Substitutions in a minibinder against baculoviral IAP repeat-containing protein 5

The target was baculoviral IAP repeat-containing protein 5 from Hymenoptera.

Target sequence (possibly a single domain): MEILHSLQGIHPQFWKKNRLESFDNWPFQSDCVCTPERMAAAGFVLIGGRNDPDLVECFVCSKQLDEWDSEDDPWSEHLKHMPSCPYIKIGKQDELDWTVPELFTLIKEFTKKSLTRKHEAAISEIKEEVAELSKLIPKRKRSRKPSNRSVNLN

Starting binder sequence: SEEEKEYEEYKEKIKGFKKEIKEKYPDVFDEENPEAKDYSSVDKEEFKKFLRRFFLVPKEYILISLSLGIEESEDLEFILKFFSGIRVRDLL

Predicted complex (target, then binder):
């Protein structure tokens, strides 16, 4: 609300409340450790659909995680799988406690992610057209996304 | 190149912000020790207005510097250190 008016141009995903809203279809709503609230506090946004219902992505780093267990602690899993993440390094789940340099660091990393994402999307569209023309060839293996926590059913 | 010219323009804007800090906050300005620790003498609302203007410019600077693979300027590093004691809650 006032943050949006005061810091114009900062993406809604910076704010925990908005990340929490992405978790309406999250498989683990209660009686678990990996609740939507804890997922959002750990920096995650739910990006998965029907085929990957627990696929999440940190709003700052490019790390994607899936195959969640109800006992998993989201902060601990984020730290374990991407200890270099600036959001994790800063270590503040209350965004109002971010300092000006910390906010700038997060803006910089978010901007870098966004630029990289746009570049990869353009390349992926070209690759999909080539793949459709070349259906005699087995599919690509490594996606343009960061490595997952565990991936074996492809 | 046009990107290099645009980078220099934003670099000058960042330099202007550092100069403003020196002129507006001389009691807390110390180029040798940029991390100002006592903001009690500073008008809070003027401080917020300055920071809001500052955050409009660094976004564009970030985009250009990433595009060119250039590290942040020393003036930007100074400004960030100068405001290292200010939190998001202080900008509300």
């Amino acid at each position: 609300m006032e943050i949006l008016h005061s810091l114009q141009g900062i993406h809604p995903q910076f704010w925990k409340k908005n990340r929490l809203e992405s978790f309406d279809n999250w498989p683990f709503q209660s009686d678990c450790v990996c609740t939507p609230e804890r997922m959002a506090a750990a920096g995650f946004v739910l990006i998965g659909g029907r085929n990957d219902p627990d696929l999440v992505e940190c709003f700052v780093c490019s790390k994607q995680l899936d195959e969640w267990d109800s006992e998993d602690d989201p902060w601990s899993e984020h730290l374990k799988h991407m200890p270099s993440c600036p959001y994790i390094k800063i270590g503040k789940q209350d965004e109002l406690d971010w300092t000006v340099p910390e906010l700038f660091t997060l803006i910089k990393e978010f901007t870098k992610k966004s630029l990289t994402r746009k570049h990869e999307a353009a390349i992926s569209e070209i690759k999909e057209e080539v793949a459709e023309l070349s259906k005699l060839i087995p599919k690509r293996k490594r996606s343009r996304k960061p490595s997952n926590r565990s991936v074996n059913l492809n | 190149s046009e990107e290099e010219k645009e980078y220099e323009e934003y670099k000058e804007k960042i330099k202007g912000f550092k100069k403003e800090i020196k002129e507006k906050y001389p009691d807390v300005f110390d180029e040798e020790n940029p991390e100002a620790k006592d903001y009690s003498s500073v008008d809070k609302e003027e401080f917020k207005k300055f920071l809001r203007r500052f955050f409009l410019v660094p976004k564009e600077y970030i985009l250009i510097s990433l595009s060119l693979g250039i590290e942040e300027s020393e003036d930007l590093e100074f400004i960030l250190k100068f405001f290292s004691g200010i939190r998001v809650r202080d900008l509300l």

All structures were models, and all binding outcomes were predicted from them rather than measured.

Round 1. Arg87→His altered a binder loop residue that lay along target Asp97, Trp98 and Thr99 and formed a salt bridge with Asp97. The variant was expected to bind on par with the reference, here the starting design, and was not kept. Histidine retained these neighbors but lost the salt bridge, suggesting that this charge pair contributed little.

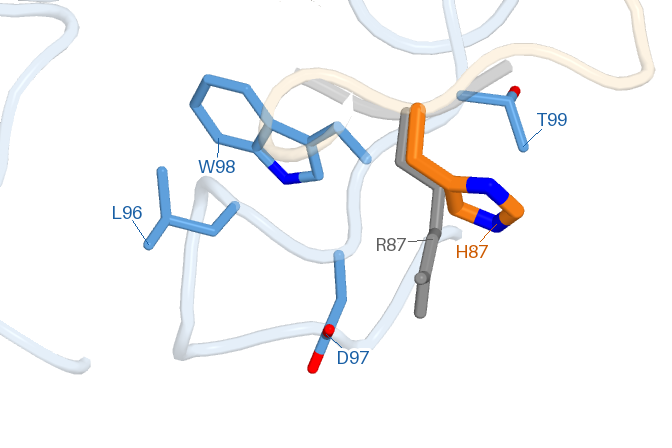
Arg87→His beside target Leu96 to Thr99, with the old side chain in gray, the new one in orange and target residues in blue. The close-ups each come from a single predicted structure, whose polar contacts are dashed; a bond that most other predictions lack is treated as absent in the text.

Round 2. Ile62→Phe replaced a residue in binder helix 2 that touched target Phe104, Ile107, Lys108 and Thr111. Predicted binding was no different from the reference, which stood. The ring reached only target Phe104 and Lys108, while binder Phe54 gained contact with Phe104. Gains and losses may have balanced.

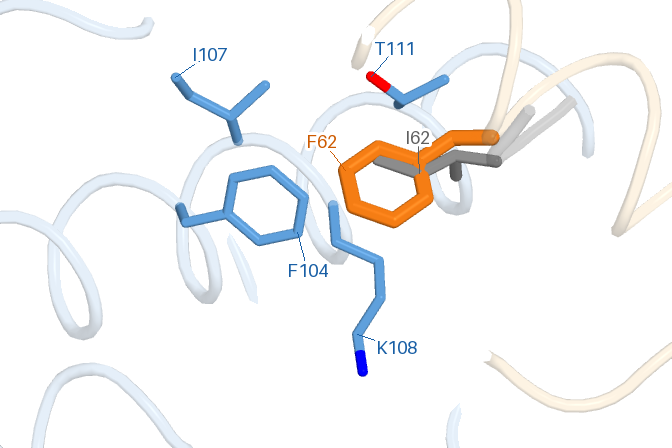
Ile62→Phe with target Phe104, Ile107, Lys108 and Thr111.

Round 3. Leu63→Met/Leu80→Tyr changed two binder leucines. Leu63, in helix 2, had contacted target Thr111 and Leu115, and Leu80, in helix 3, target Pro101 and Phe104. Computationally, the variant bound more favorably than the reference and replaced it. Met63 touched only Thr111, whereas Tyr80 kept the leucine's partners and hydrogen-bonded to the backbone and side chain of target Thr105. Binder Phe55 also shifted from target Ile107 toward Ile10 and Phe104. Tyrosine can cover a nonpolar patch while its hydroxyl meets a polar edge, but this round could not apportion credit between the substitutions.

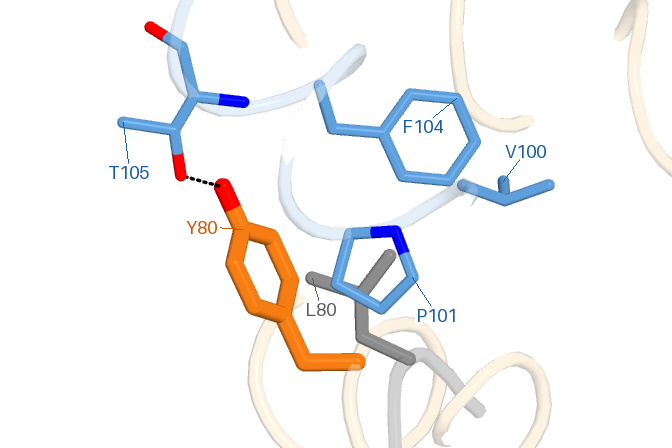
Leu80→Tyr with target Val100, Pro101, Phe104 and Thr105.

Round 4. Met63→Leu restored the original helix 2 residue where methionine touched target Thr111. For this variant, the modeled interface bound worse, so Met63 stayed. Leucine also touched Thr111, and the contacts did not explain the difference. The comparison suggested that methionine contributed to the previous gain, at least in this sequence background.

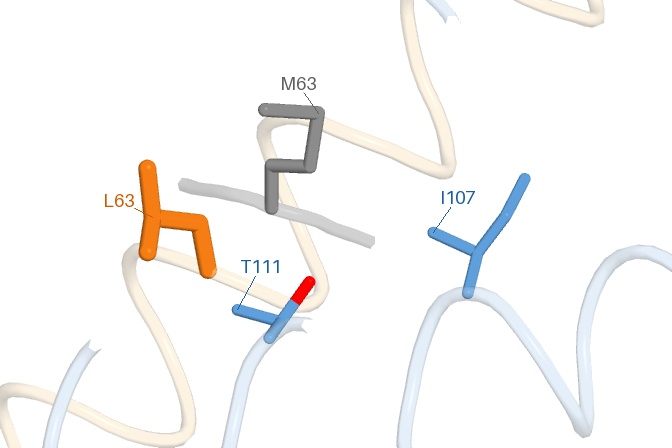
Met63→Leu with target Ile107 and Thr111.

Round 5. Leu66→Ala/Phe83→Ile shrank two binder side chains. Leu66, in helix 2, had rested against target Lys108, Thr111 and Lys112, and Phe83, in helix 3, against target Val100, Pro101 and Phe104. Set against the reference, the variant was a weaker predicted binder and was dropped. Ala66 no longer reached the lysines and Ile83 lost Phe104, although binder Met63 gained target Ile107. Reduced nonpolar coverage was a plausible cause, but either substitution could have been responsible.

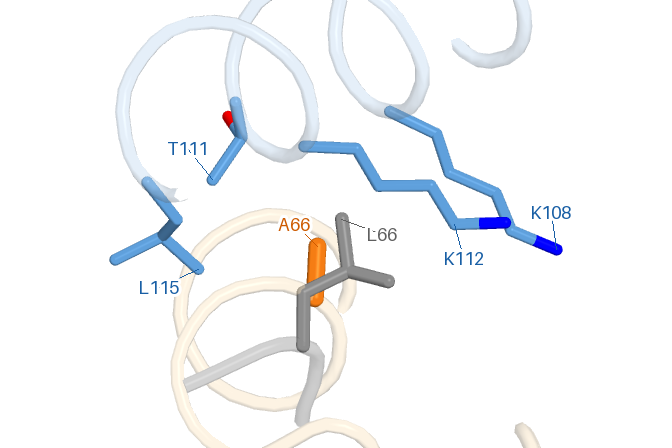
Leu66→Ala with target Lys108, Thr111, Lys112 and Leu115.

Round 6. Pro58→Ala replaced a proline in binder helix 2 that contacted target Phe104. The variant was predicted to bind more strongly than the reference and took its place. Alanine touched the same residue, so no new partner accounted for the gain. Proline lacks the amide hydrogen needed for regular helical bonding, and alanine may have steadied the helix while remaining small enough to fit beside Phe104.

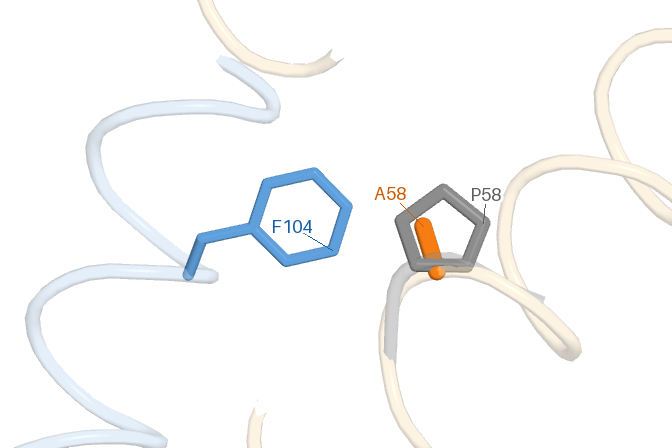
Pro58→Ala with target Phe104.

Round 7. Ser84→Glu placed a negative charge in the binder loop after helix 3, where serine only grazed target Pro101. The variant was predicted to be no different in binding, and the reference was retained. Glutamate likewise made marginal contact with Pro101, probably leaving its charge in solvent.

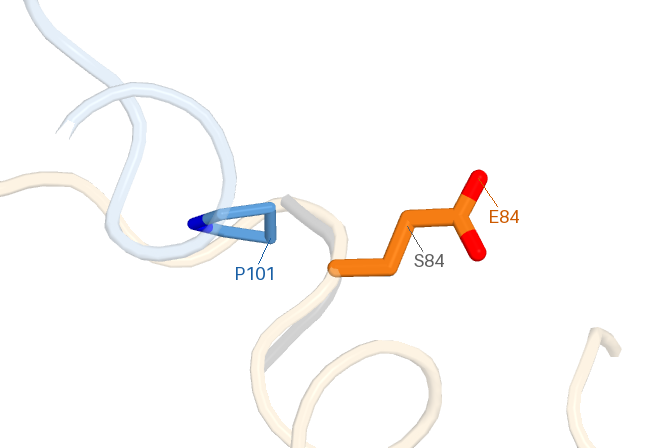
Ser84→Glu with target Pro101.

Round 8. Phe55→Val/Leu56→Ile altered adjacent residues in binder helix 2. Phe55 had contacted target Leu7, Ile10, Val100, Leu103 and Phe104, and Leu56 had touched Leu7. Computationally, the variant bound comparably to the reference and was not adopted. Val55 kept only Leu7 and Phe104, and Ile56 merely brushed target Ser6. New contacts from binder Arg52 to target Met1 and from binder Val88 to target Ile3 may have offset the lost hydrophobic packing.

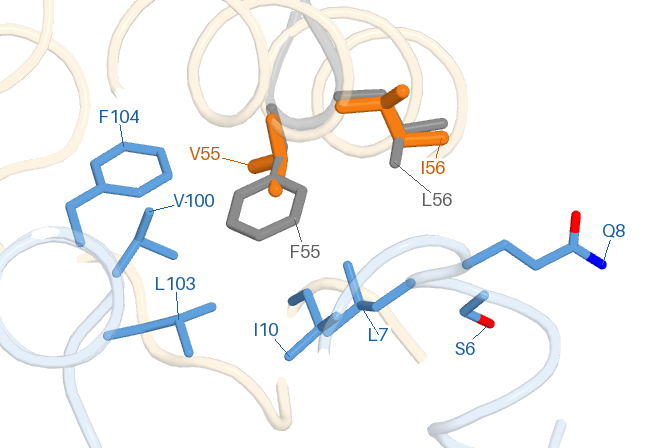
Phe55→Val/Leu56→Ile with target Ser6, Leu7, Gln8, Ile10, Val100, Leu103 and Phe104.

Round 9. Ser84→Arg put a positive charge at the binder loop position bordering target Pro101. The modeled interface bound no differently, and serine stayed. Arginine also made little contact with Pro101. Tolerance of either charge suggested an exposed position at the edge of the interface.

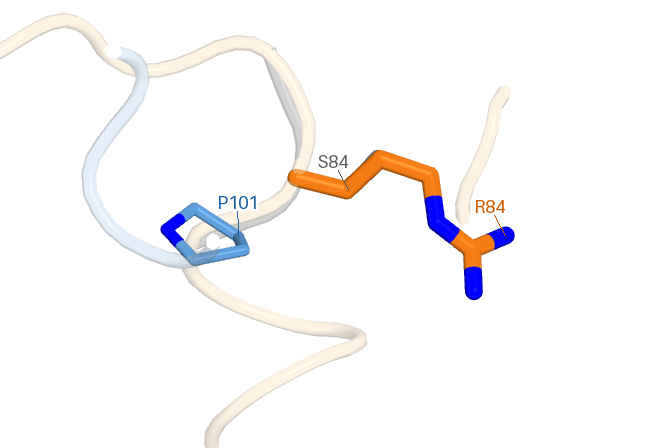
Ser84→Arg with target Pro101.

Round 10. Arg87→Tyr replaced the binder loop arginine, which in the current reference touched target Trp98 and lay near the like charge of target Lys92. The variant was an equivalent predicted binder and was not carried forward. Tyrosine lay against target Asp97 and Thr99, while binder Arg89 gained a hydrogen bond to the backbone of target Leu96 and lost its salt bridge with target Asp94. As with histidine, the result suggested that position 87 needed no positive charge.

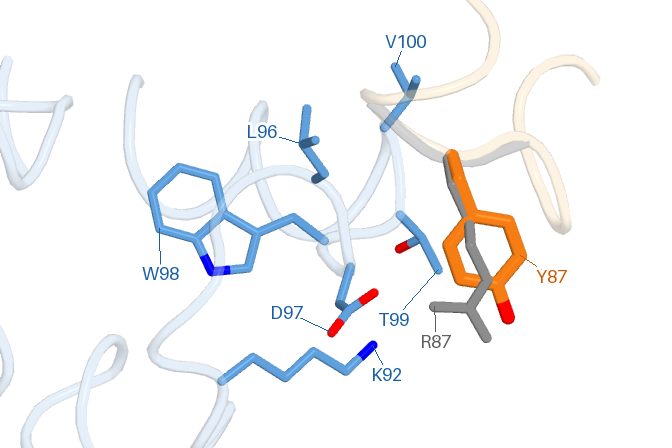
Arg87→Tyr with target Lys92 and Leu96 to Val100.

Round 11. Tyr80→Ile/Ser84→Tyr changed binder helix 3 and the following loop. Tyr80 had contacted target Pro101 and Phe104 and hydrogen-bonded to Thr105, while Ser84 skirted Pro101. The variant was expected to bind on par with the reference, which remained in place. Ile80 kept only Pro101, and Tyr84 scarcely reached it. The Thr105 hydrogen bonds therefore appeared dispensable in this combination, which cautioned against crediting them with the gain in round 3.

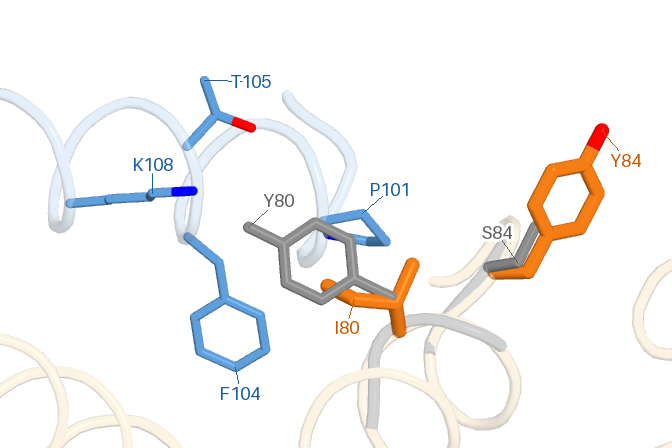
Tyr80→Ile/Ser84→Tyr with target Pro101, Phe104, Thr105 and Lys108.

Round 12. Leu56→Ile, now made alone, changed a binder helix 2 residue that touched target Leu7. Predicted binding was no different from the reference, and leucine was retained. Isoleucine only brushed target Ser6, and binder Leu91 also lost contact with Leu7. These contacts with Leu7 seemed to contribute little.

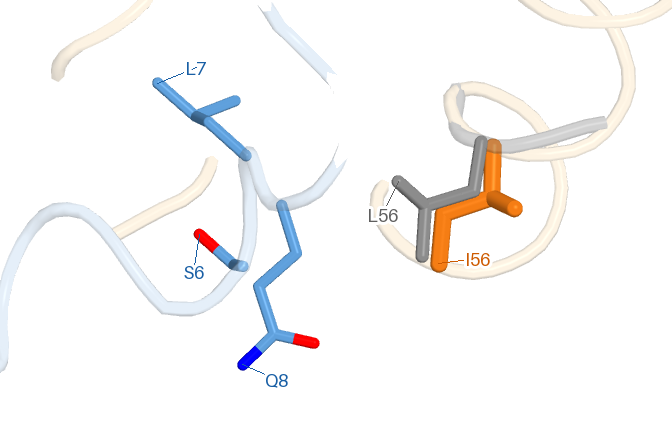
Leu56→Ile with target Ser6, Leu7 and Gln8.

Round 13. Glu71→Asp/Leu92→Val shortened two binder loop residues. Glu71 had formed a salt bridge with target Lys112, and the terminal Leu92 had touched target Ile3. Computationally, the variant bound comparably to the reference and was set aside. Asp71 kept its salt bridge and added both a salt bridge and a backbone hydrogen bond with target Lys108, while Val92 still met Ile3. The added polar contacts brought no evident benefit, perhaps because water competes for exposed charges.

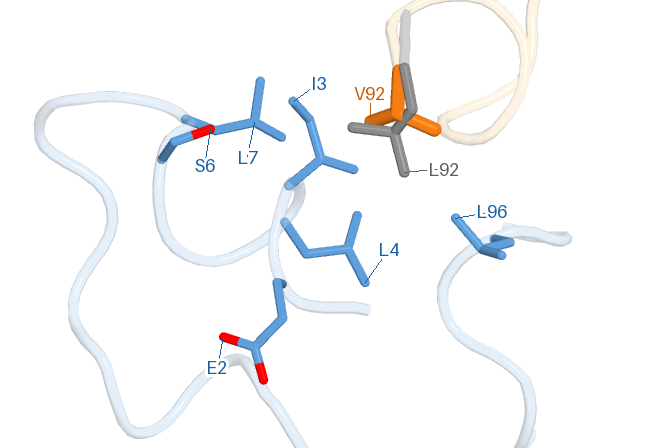
Leu92→Val with target Glu2, Ile3, Leu4, Ser6, Leu7 and Leu96.

Round 14. Met63→Tyr/Phe83→Arg altered binder helices 2 and 3. In the current reference, Met63 lightly touched target Ile107 and Thr111, and Phe83 covered target Val100, Pro101 and Phe104. The modeled interface bound worse, and the variant was discarded. Tyr63 reached target Thr111 and Leu115, but Arg83 held no stable contact. Binder Lys59 also lost target Ile10 and Ile107, and binder Tyr80 traded target Pro101 for Lys108. A charged side chain probably suited the hydrophobic patch poorly, although an effect of Tyr63 could not be excluded.

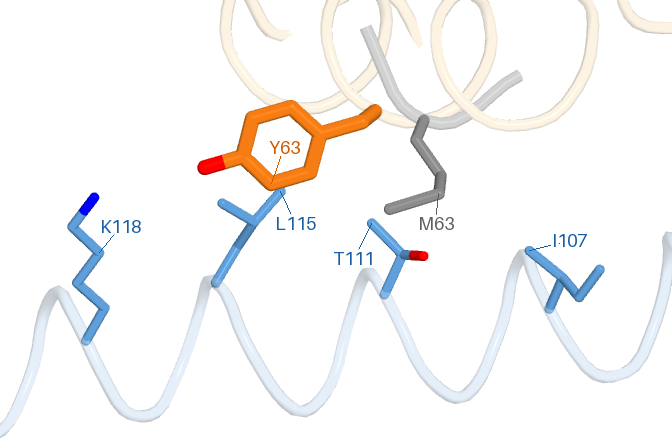
Met63→Tyr with target Ile107, Thr111, Leu115 and Lys118.

Round 15. Met63→Leu was repeated in binder helix 2, now with Ala58 present and methionine only skimming target Ile107 and Thr111. Set against the reference, the variant was an equivalent predicted binder, and Met63 was kept. Leucine sat more closely against both residues, but binder Ala58, Lys59 and Glu71 lost contact with target Phe104, Gly9 and Lys112, respectively. The advantage of methionine in round 4 thus appeared to depend on the surrounding sequence.

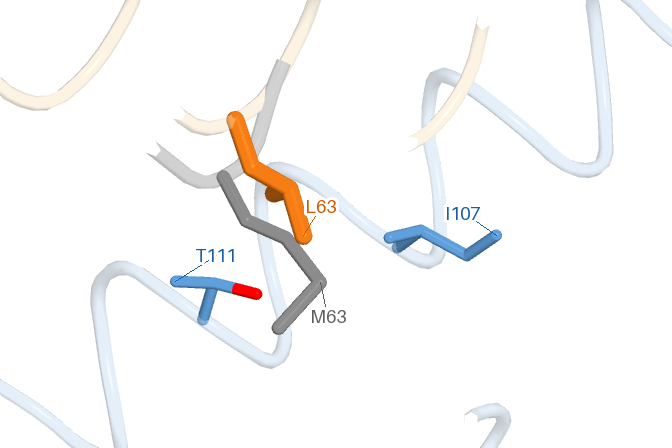
Met63→Leu with target Ile107 and Thr111.

The best design was the round 6 variant, carrying Pro58→Ala/Leu63→Met/Leu80→Tyr. Its interface was modeled with confidence, and it was predicted to bind far better than the starting design.

Final binder sequence: SEEEKEYEEYKEKIKGFKKEIKEKYPDVFDEENPEAKDYSSVDKEEFKKFLRRFFLVAKEYIMISLSLGIEESEDLEFIYKFFSGIRVRDLL

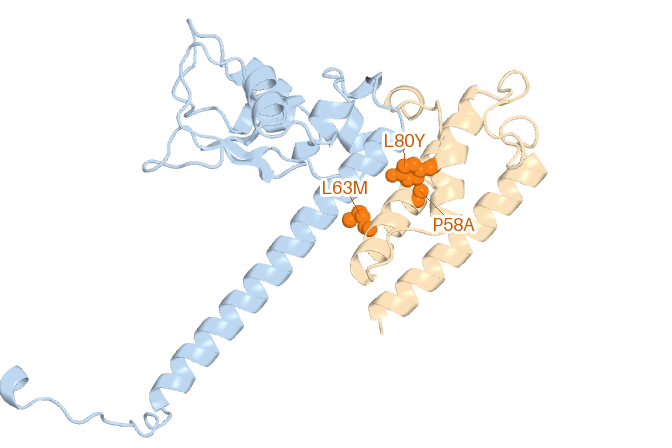
The whole final complex, with the target in pale blue, the binder in pale orange and side chains that differ from the start as orange spheres.

Overall, the predictions favored nonpolar coverage of the target helix from Val100 to Lys112. Binder Phe55, Ala58, Ile62, Ile79, Tyr80 and Phe83 surrounded target Phe104, and binder Leu66 extended the contact toward Lys112. The binder's terminal loop added backbone hydrogen bonds from Ile86, Val88 and Arg89 to target Val100, Trp98 and Leu96, with Arg89 also pairing with target Asp94 and Asp97. These loop residues were never varied, so their side-chain requirements remained untested.

The clearest predicted preference was for small, helix-forming alanine over proline at binder position 58. Methionine at 63 matched or exceeded leucine, and tyrosine at 80 was compatible without proving essential. The predictions also favored keeping Leu66 and Phe83: shrinking both, or placing arginine at 83 together with tyrosine at 63, was unfavorable, although no single substitution was isolated as the cause. Positions 55, 56, 62 and 92 tolerated the hydrophobic alternatives tried, and positions 84 and 87 accepted varied chemistry. Changing charges or adding a salt bridge at the periphery offered no predicted gain.